# Changing a minibinder against a bacterial copper-binding protein

The target is a copper-binding protein from Gammaproteobacteria, or possibly one domain of it. The binder's site runs across strands, loops and short helices, where hydrophobic side chains lie among arginines and lysines.

Target sequence: MSHTRTLLHVSLMLVCLIGTDRLFAAGDLTRRTTPLPDLILGNEESDFALSQSEYELETGKAYQLMVISSGQKEYAFQAPDFFKTVHLRKVEAGDVEIKPAVLHELEFEEAGEAEIFFTPLIPGRYAFYLKGYESKGMQGTFVVR

The starting minibinder, 63 residues long: QDEDDDDDDDSDYYSEEDLARFRRFLQNFQQYYDYYQQNNGLGDPAQPFVALSDEEYYRIFYA

Modelled complex:
């Protein structure tokens, strides 16, 4: 019982599942991102149009997702469960690189774009949505396997 | 444009700094997952993370 620090060593041994060997073996995959189809929020035909409602993703693979506001409405993009199950590398908006710890929301007050760079880590189905417009159909799913 | 070829690599390629941040994050992420499963058993693998508030998430993985 007084040697419970040994249990932390057991936890460190489990880190080998994600360790340097896997990182090197998947190095090019995690180093090079795969662009996803753009997520376009609203269009000239409908303020509540959504260009994609499902993304199929693989754990350990790096992706980039461009989120584009048409400016038809203000849009608040959220996927709180998803972004707590990925490694979030950065968000690019214009000439700014943002290295956030937590991505709670991207709010577009006008037309504009932001690009999210991430690696999914946990299989599952995770909702994304435009806050307040879910009933209008502005929602979808990240399917991670 | 020979000198513009470098721009493509920056946007879709992890730097050494990015890899170091990723490795550090993964260590904390894995340790927390193992701790949670050890105390709560096997279940939805997302539950340990999605149950955290933004403040808790930051404290565990980035503090």
């Amino acid at each position: 019982m007084s040697h419970t620090r040994t249990l932390l060593h057991v936890s460190l041994m489990l880190v080998c599942l994600i360790g340097t060997d896997r990182l090197f073996a998947a190095g090019d995959l995690t180093r090079r991102t795969t662009p996803l189809p753009d997520l376009i929020l609203g269009n000239e035909e409908s303020d509540f149009a959504l260009s994609q409602s499902e993304y199929e993703l693989e754990t350990g693979k790096a992706y980039q997702l461009m989120v584009i506001s048409s400016g038809q409405k203000e849009y608040a993009f959220q996927a709180p469960d998803f972004f707590k199950t990925v490694h979030l590398r950065k968000v690019e908006a214009g000439d700014v690189e943002i290295k956030p710890a937590v991505l709670h929301e991207l709010e577009f007050e006008e037309a504009g774009e932001a690009e999210i760079f991430f690696t999914p880590l946990i299989p599952g189905r995770y909702a994304f949505y435009l806050k307040g417009y879910e009933s209008k159909g502005m929602q979808g799913t990240f399917v991670v396997r | 444009q020979d000198e513009d070829d470098d721009d493509d690599d920056d946007s879709d390629y992890y730097s050494e700094e990015d890899l170091a941040r990723f490795r550090r994050f993964l260590q904390n992420f894995q340790q927390y997952y193992d701790y949670y499963q050890q105390n709560n058993g096997l279940g939805d693998p997302a539950q340990p993370f999605v149950a955290l508030s933004d403040e808790e998430y930051y404290r565990i993985f980035y503090a």

The binder's N-terminal stretch lies along target R31 and T33, and its long second helix presents phenylalanines to target H87, L121 and I122. Its third and fourth helices continue toward target K84, A101 and V102.

Every structure and every effect on binding described here comes from computation, with no experiment behind it. Each variant is compared with the parent sequence, meaning the best design up to that point.

## What does F25V do?

Binder F25, in the second helix, rests against target H87 and L121. With valine there, the variant is predicted to bind far more weakly, and no reliable bound structure emerges. Valine is much smaller and less suited to a helix, so it probably leaves a gap and may unsettle the backbone.

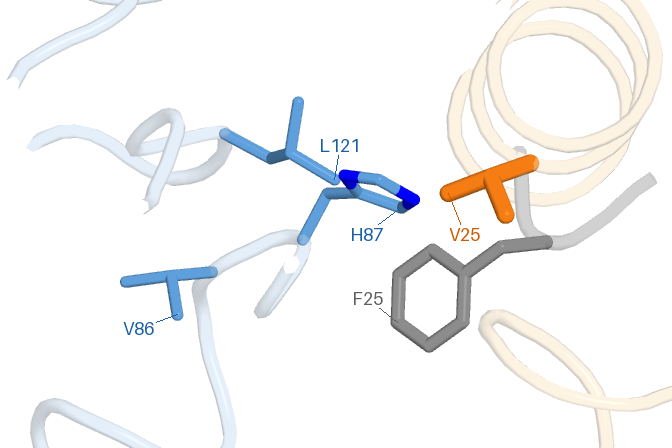
F25V, with the old side chain in gray, the new one in orange, and target V86, H87 and L121 in blue. Here and below, any dashes link polar atoms that lie close in one sampled model; the text follows the consensus of the predictions, so the two can differ.

## How does F25L fare?

This variant replaces the same binder ring, which touches target H87 and L121, with leucine. Computed binding goes down sharply, again without a trustworthy placement. Leucine is hydrophobic and comfortable in helices, which suggests that this spot needs the size or flat face of phenylalanine.

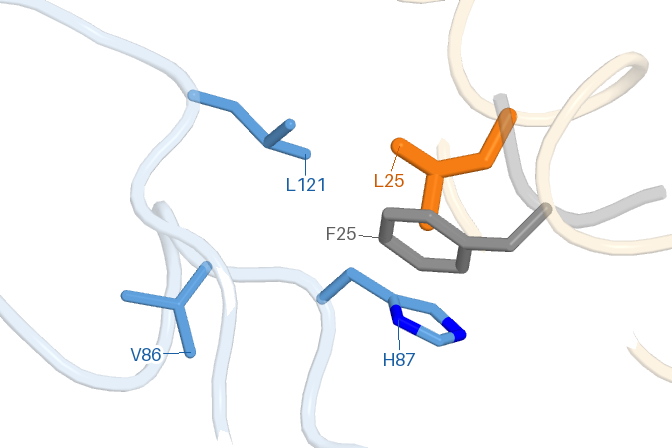
F25L beside target V86, H87 and L121.

## What happens with Y14M?

Binder Y14, in the loop before the second helix, lies against target R31 and R89. It pairs its backbone with that of R31 and hydrogen bonds to target T119. Methionine here is predicted to strengthen binding, and Y14M joins the parent sequence.

M14 keeps the packing and backbone pairing and adds a hydrogen bond from its backbone to R31. The T119 bond disappears, as does a backbone bond from binder Y13 to target R89. A flexible side chain may let the loop settle better against R31.

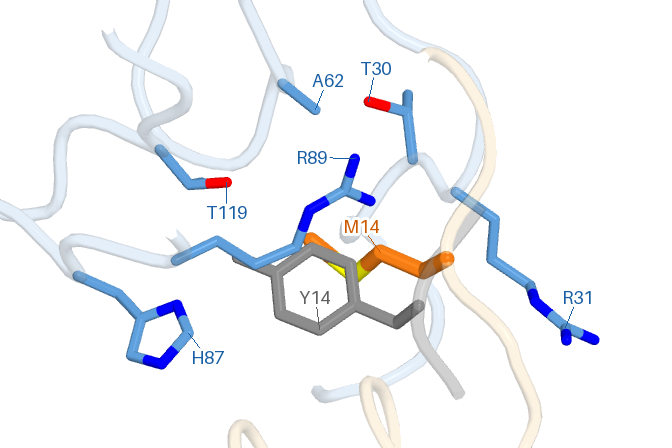
Y14M among target T30, R31, H87, R89 and T119.

## What do R21K, F25Y and Q38S do together?

Along the binder's second helix, R21 sits near the similarly charged target K99, F25 touches target H87 and L121, and Q38 has no lasting target contact. The combination is expected to be a much weaker binder, and its position on the target is unresolved. Burying tyrosine's hydroxyl could be costly, but this variant cannot separate the three changes.

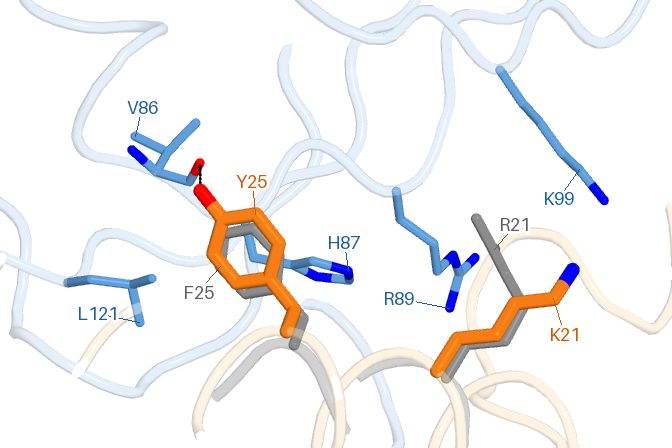
F25Y and R21K near target H87, R89, K99 and L121.

## What is the effect of Y13Q?

Binder Y13, a loop residue, leans on target R31 and R32. Glutamine in its place is predicted to diminish binding.

The binder shifts, with Q13 touching target T30 and bonding through its backbone to target R89. Binder S11 loses its hydrogen bonds to target R89 and E92, and binder D12 its pairing with target T33. The ring probably helps hold this stretch in register.

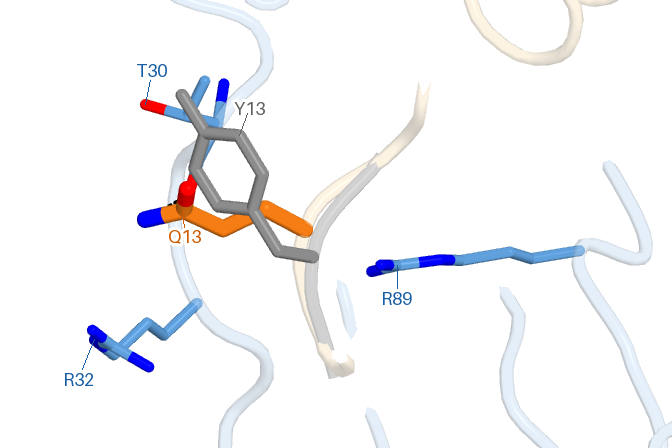
Y13Q near target T30, R32 and R89, with the old binder laid onto the new pose.

## How does Y62I affect binding?

Binder Y62, in the fourth helix, covers target A101. The isoleucine variant is predicted to bind more weakly. I62 still reaches A101, while binder F22 loses contact with target L121. A branched side chain may seat the helix differently, though the local contacts offer no clear explanation.

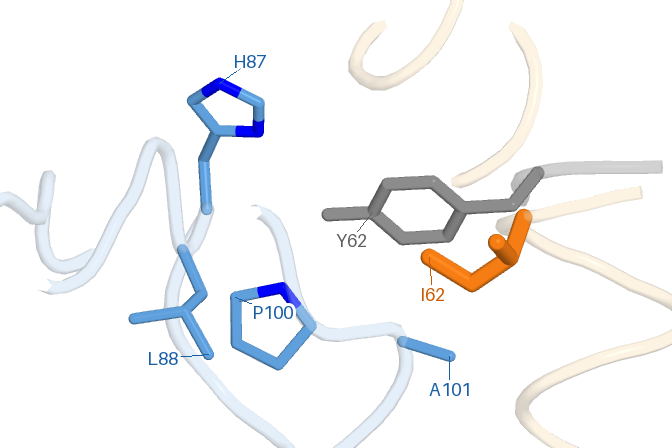
Y62I with target H87, L88, P100 and A101.

## What follows from E16K?

Binder E16, early in the second helix, forms a salt bridge with target R31. When lysine reverses the charge, computed binding goes down.

K16 finds no stable partner, and binder S11 and D12 lose their original hydrogen bonds to the target. New links appear, from binder D12 to target R89 and binder D18 to target K99, but apparently do not make up for removing an acid beside R31.

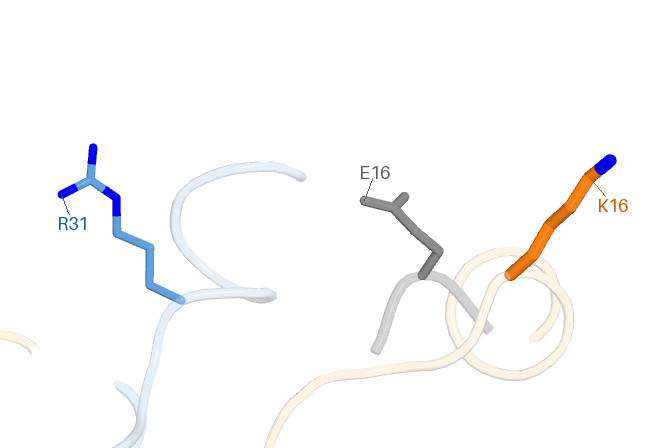
E16K and target R31.

## What does R21K do alone?

Binder R21 lies close to target K99, where the positive charges should repel. Lysine leaves predicted binding about the same, and the parent sequence keeps arginine. K21 makes no persistent target contact. The result points toward F25Y or Q38S in the earlier triple change, though a combined effect remains possible.

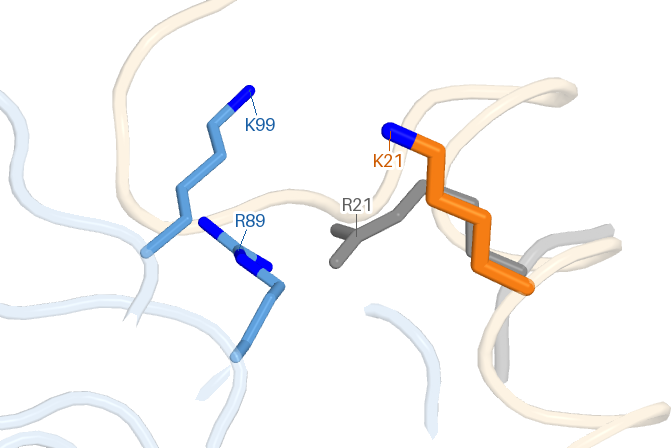
R21K near target R89 and K99.

## How does V50R fare?

Binder V50, in the third helix, sits against target D81. Arginine here is predicted to weaken binding greatly. Yet R50 keeps that contact and forms a salt bridge with D81, while binder F49 gains packing against target K84 and T85. These contacts do not explain the loss, and they show that an attractive charge pair is no guarantee of improvement.

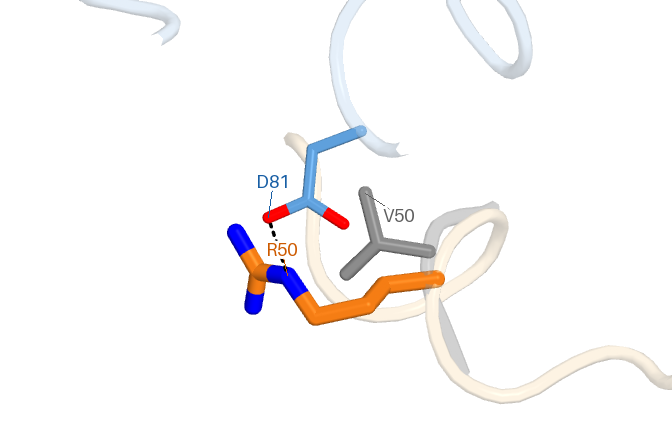
V50R and target D81, with the old binder laid onto the new pose.

## What about R21M?

Methionine removes the charge that binder R21 holds near target K99. The variant is expected to be a far weaker binder, with no dependable bound arrangement. Since lysine is tolerated, a positive or polar side chain may matter to the binder itself, which is very acidic. The target contacts alone do not account for it.

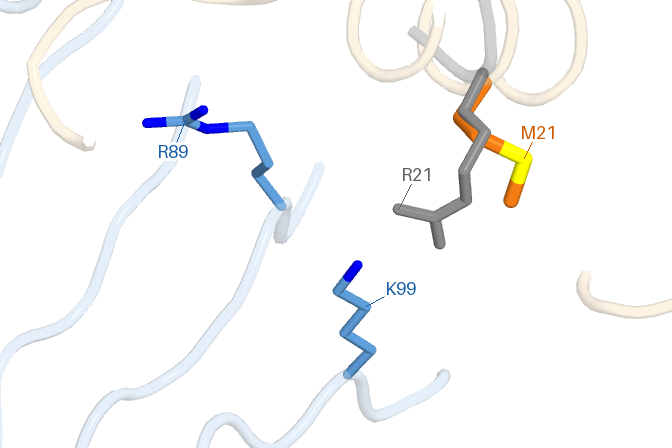
R21M near target R89 and K99.

## What comes of E16D, D18I and S53A?

Binder E16 forms a salt bridge with target R31, binder D18 lies against target R89, and binder loop residue S53 only grazes target K84. Changing all three sends computed binding down steeply and leaves the complex uncertain. A shorter acid may struggle to reach R31, and isoleucine removes a negative charge near R89, but neither effect is isolated.

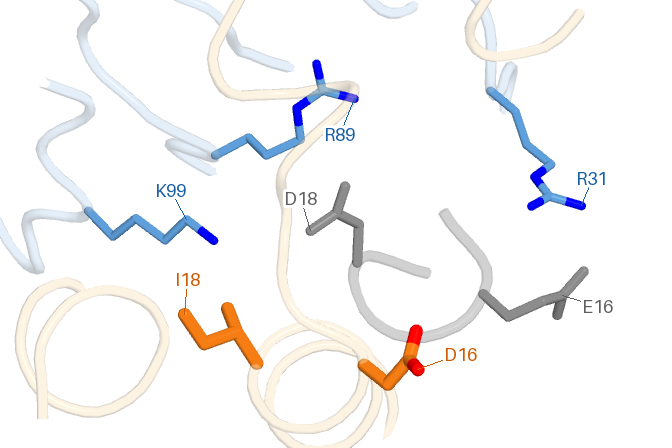
E16D and D18I near target R31, R89 and K99, with the variant laid onto the earlier design's pose.

## What does S11D do?

Binder S11, in the first helix, hydrogen bonds to target E92 and, through its backbone, to target R89. With aspartate, predicted binding is essentially unchanged, so serine stays.

D11 keeps the backbone bond, forms a salt bridge with target K90 and touches target F117. It also approaches the acidic target E92 and E97, so attraction and repulsion may cancel.

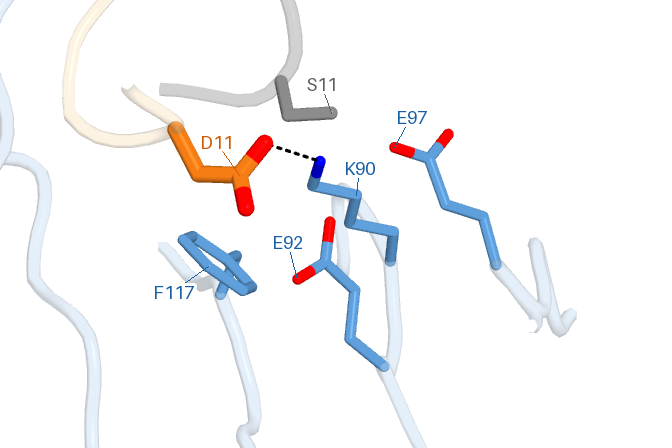
S11D among target K90, E92, E97 and F117.

## How do Q38F, A46L and F49E combine?

Binder Q38 has no regular target partner, binder loop residue A46 touches target Y126, and binder F49, in the third helix, covers target I122. Together the changes are predicted to diminish binding severely, and no convincing complex forms. Putting a charge against hydrophobic I122 is one plausible cause, but either of the other changes could contribute.

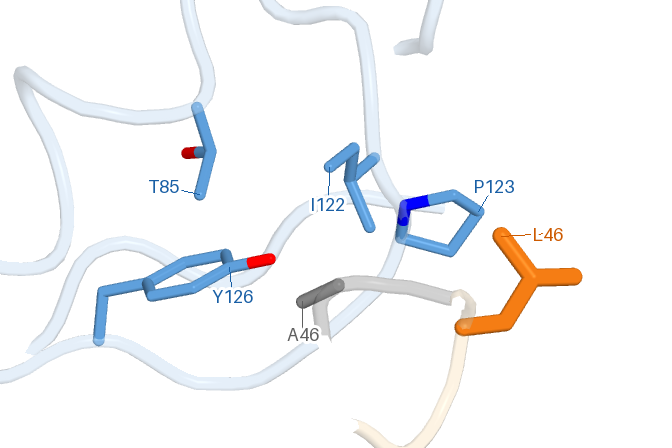
A46L near target T85, I122, P123 and Y126.

## What is the effect of L26Y?

Binder L26, in the second helix, contacts target F24 and L121. The tyrosine variant is predicted to bind about as tightly as the parent sequence and is not carried forward. Y26 retains L121 but loses F24. This position seems to have room for a ring without benefiting from one.

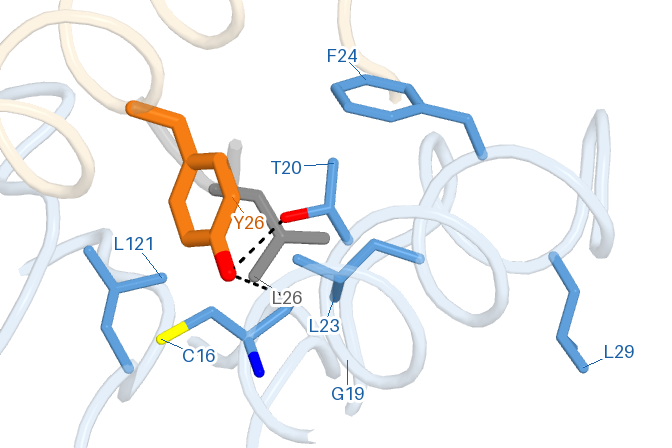
L26Y among target residues including L23, F24 and L121.

## What happens with Y13S, F25K and L52M?

Binder Y13 rests on target R31 and R32, and binder F25 on target H87 and L121. The backbone of binder loop residue L52 bonds to target K84. This variant is predicted to bind much more weakly and cannot be placed with confidence. Losing both rings fits the earlier single changes at 13 and 25, although each change's share is unknown.

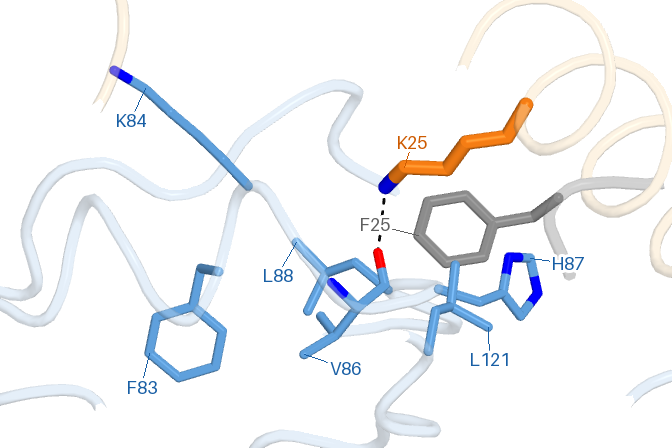
F25K near target V86, H87, L88 and L121.

## What do D12G, Q27R and Y57R do together?

Binder D12 forms a salt bridge with target R32 and pairs backbones with target T33. Binder Q27 has no lasting target contact, and binder Y57, in the fourth helix, lies against target K84 and V102. The trio is predicted to boost binding, and all three changes enter the parent sequence.

R57 still touches K84 and now hydrogen bonds to the backbone of target F83, K84, V86 and A101. G12 gives up the salt bridge but adds backbone bonding to T33, while R27 remains without a partner. Binder V50 gains a backbone bond to K84, and binder D54 loses its salt bridge there.

Arginine is well suited to donating hydrogen bonds to backbone carbonyls, making R57 a plausible contributor, but the credit belongs to the set.

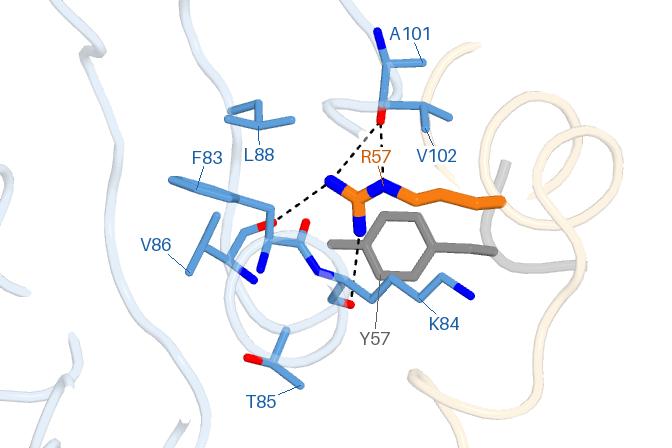
Y57R among target F83, K84, V86, A101 and V102.

## How do D7Y, R23E and A46L fare?

Binder D7 and R23 make no sustained target contact, while binder A46 meets target Y126. With all three changed, computed binding goes down markedly.

The binder shifts, and E23 just brushes target T20. L46 reaches target I122 as well as Y126, while binder P45 loses its hold on I122. Leucine may crowd its neighbor out, though the accompanying changes cloud that reading.

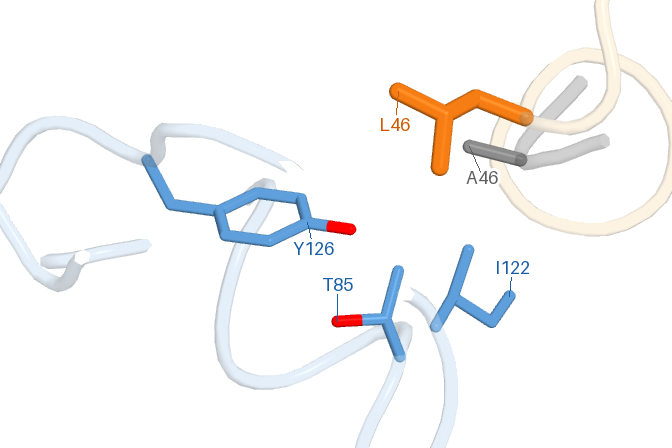
A46L near target T85, I122 and Y126, with the old binder laid onto the new pose.

## What comes of F22Y, A46N and D54M?

Binder F22 lies on target H87 and T119, and binder A46 on target Y126. Binder D54 touches target V102 and hydrogen bonds to target H104. The variant is expected to be a much weaker binder.

All three new side chains keep their packing partners, but M54 lacks the H104 hydrogen bond, and binder Y62 loses its bond to the backbone of target L88. Lost polar contacts or added bulk could be responsible, and no single change can be blamed.

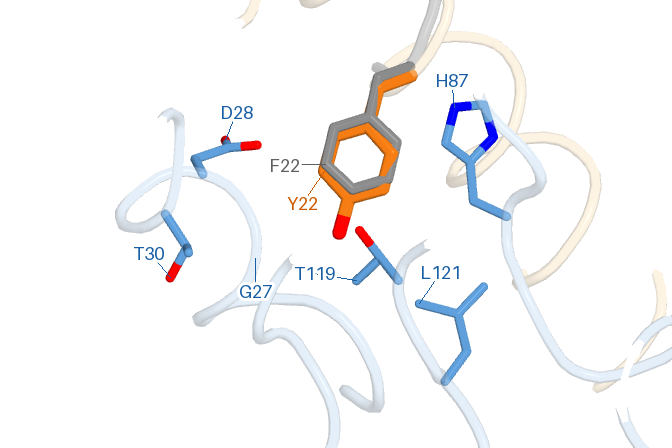
F22Y near target T30, H87, T119 and L121.

## What does A46L do alone?

Here the only change is to binder A46, the small loop residue against target Y126. Leucine is predicted to weaken binding substantially.

L46 again touches target I122 and Y126, binder P45 again loses I122, and binder V50 loses its backbone bond to target K84. The extra bulk probably pries the loop from its seat, and it may also have hurt the earlier combinations containing A46L.

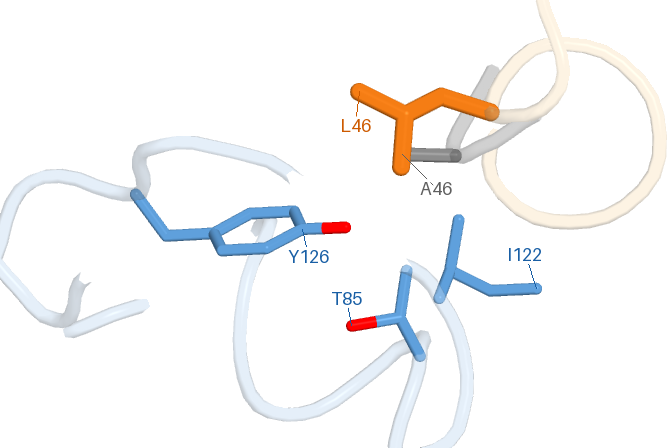
A46L beside target T85, I122 and Y126.

## The design with D12G, Y14M, Q27R and Y57R

The best design overall carries these four changes and is predicted to bind far more tightly than the starting minibinder, with a confidently modelled interface.

Its sequence: QDEDDDDDDDSGYMSEEDLARFRRFLRNFQQYYDYYQQNNGLGDPAQPFVALSDEERYRIFYA

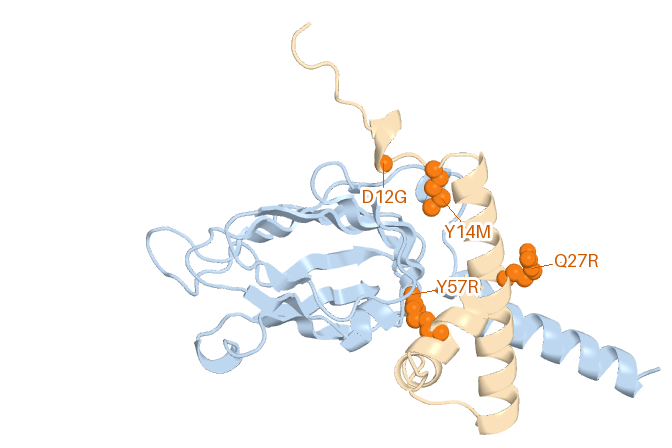
The whole final complex, with the target in pale blue, the binder in pale orange and the side chains that differ from the start as orange spheres.

## What does this target want from a binder?

At the center, the predictions favor a hydrophobic helix face, with binder F22, F25, L26 and F29 covering the patch around target H87 and L121. Phenylalanine is preferred at 25, where smaller aliphatic residues are very costly, while 26 accepts leucine or tyrosine.

Around target R31, they favor backbone pairing through binder positions 12 and 14, with tyrosine at 13, methionine at 14 and glutamate at 16. Binder position 21 takes arginine or lysine, despite the nearby target K99.

At the other end, the favored arrangement has a small alanine at binder 46, with P45 and F49 against target I122. It keeps binder V50, D54 and Y62, and includes an arginine at 57 that reaches the target's backbone, although that change is only seen alongside others.

The predictions argue against shrinking binder F25, reversing the charge at 16, and placing methionine at 21, leucine at 46 or arginine at 50. At 46 and 50, the larger side chain makes a new contact and computed binding still falls sharply.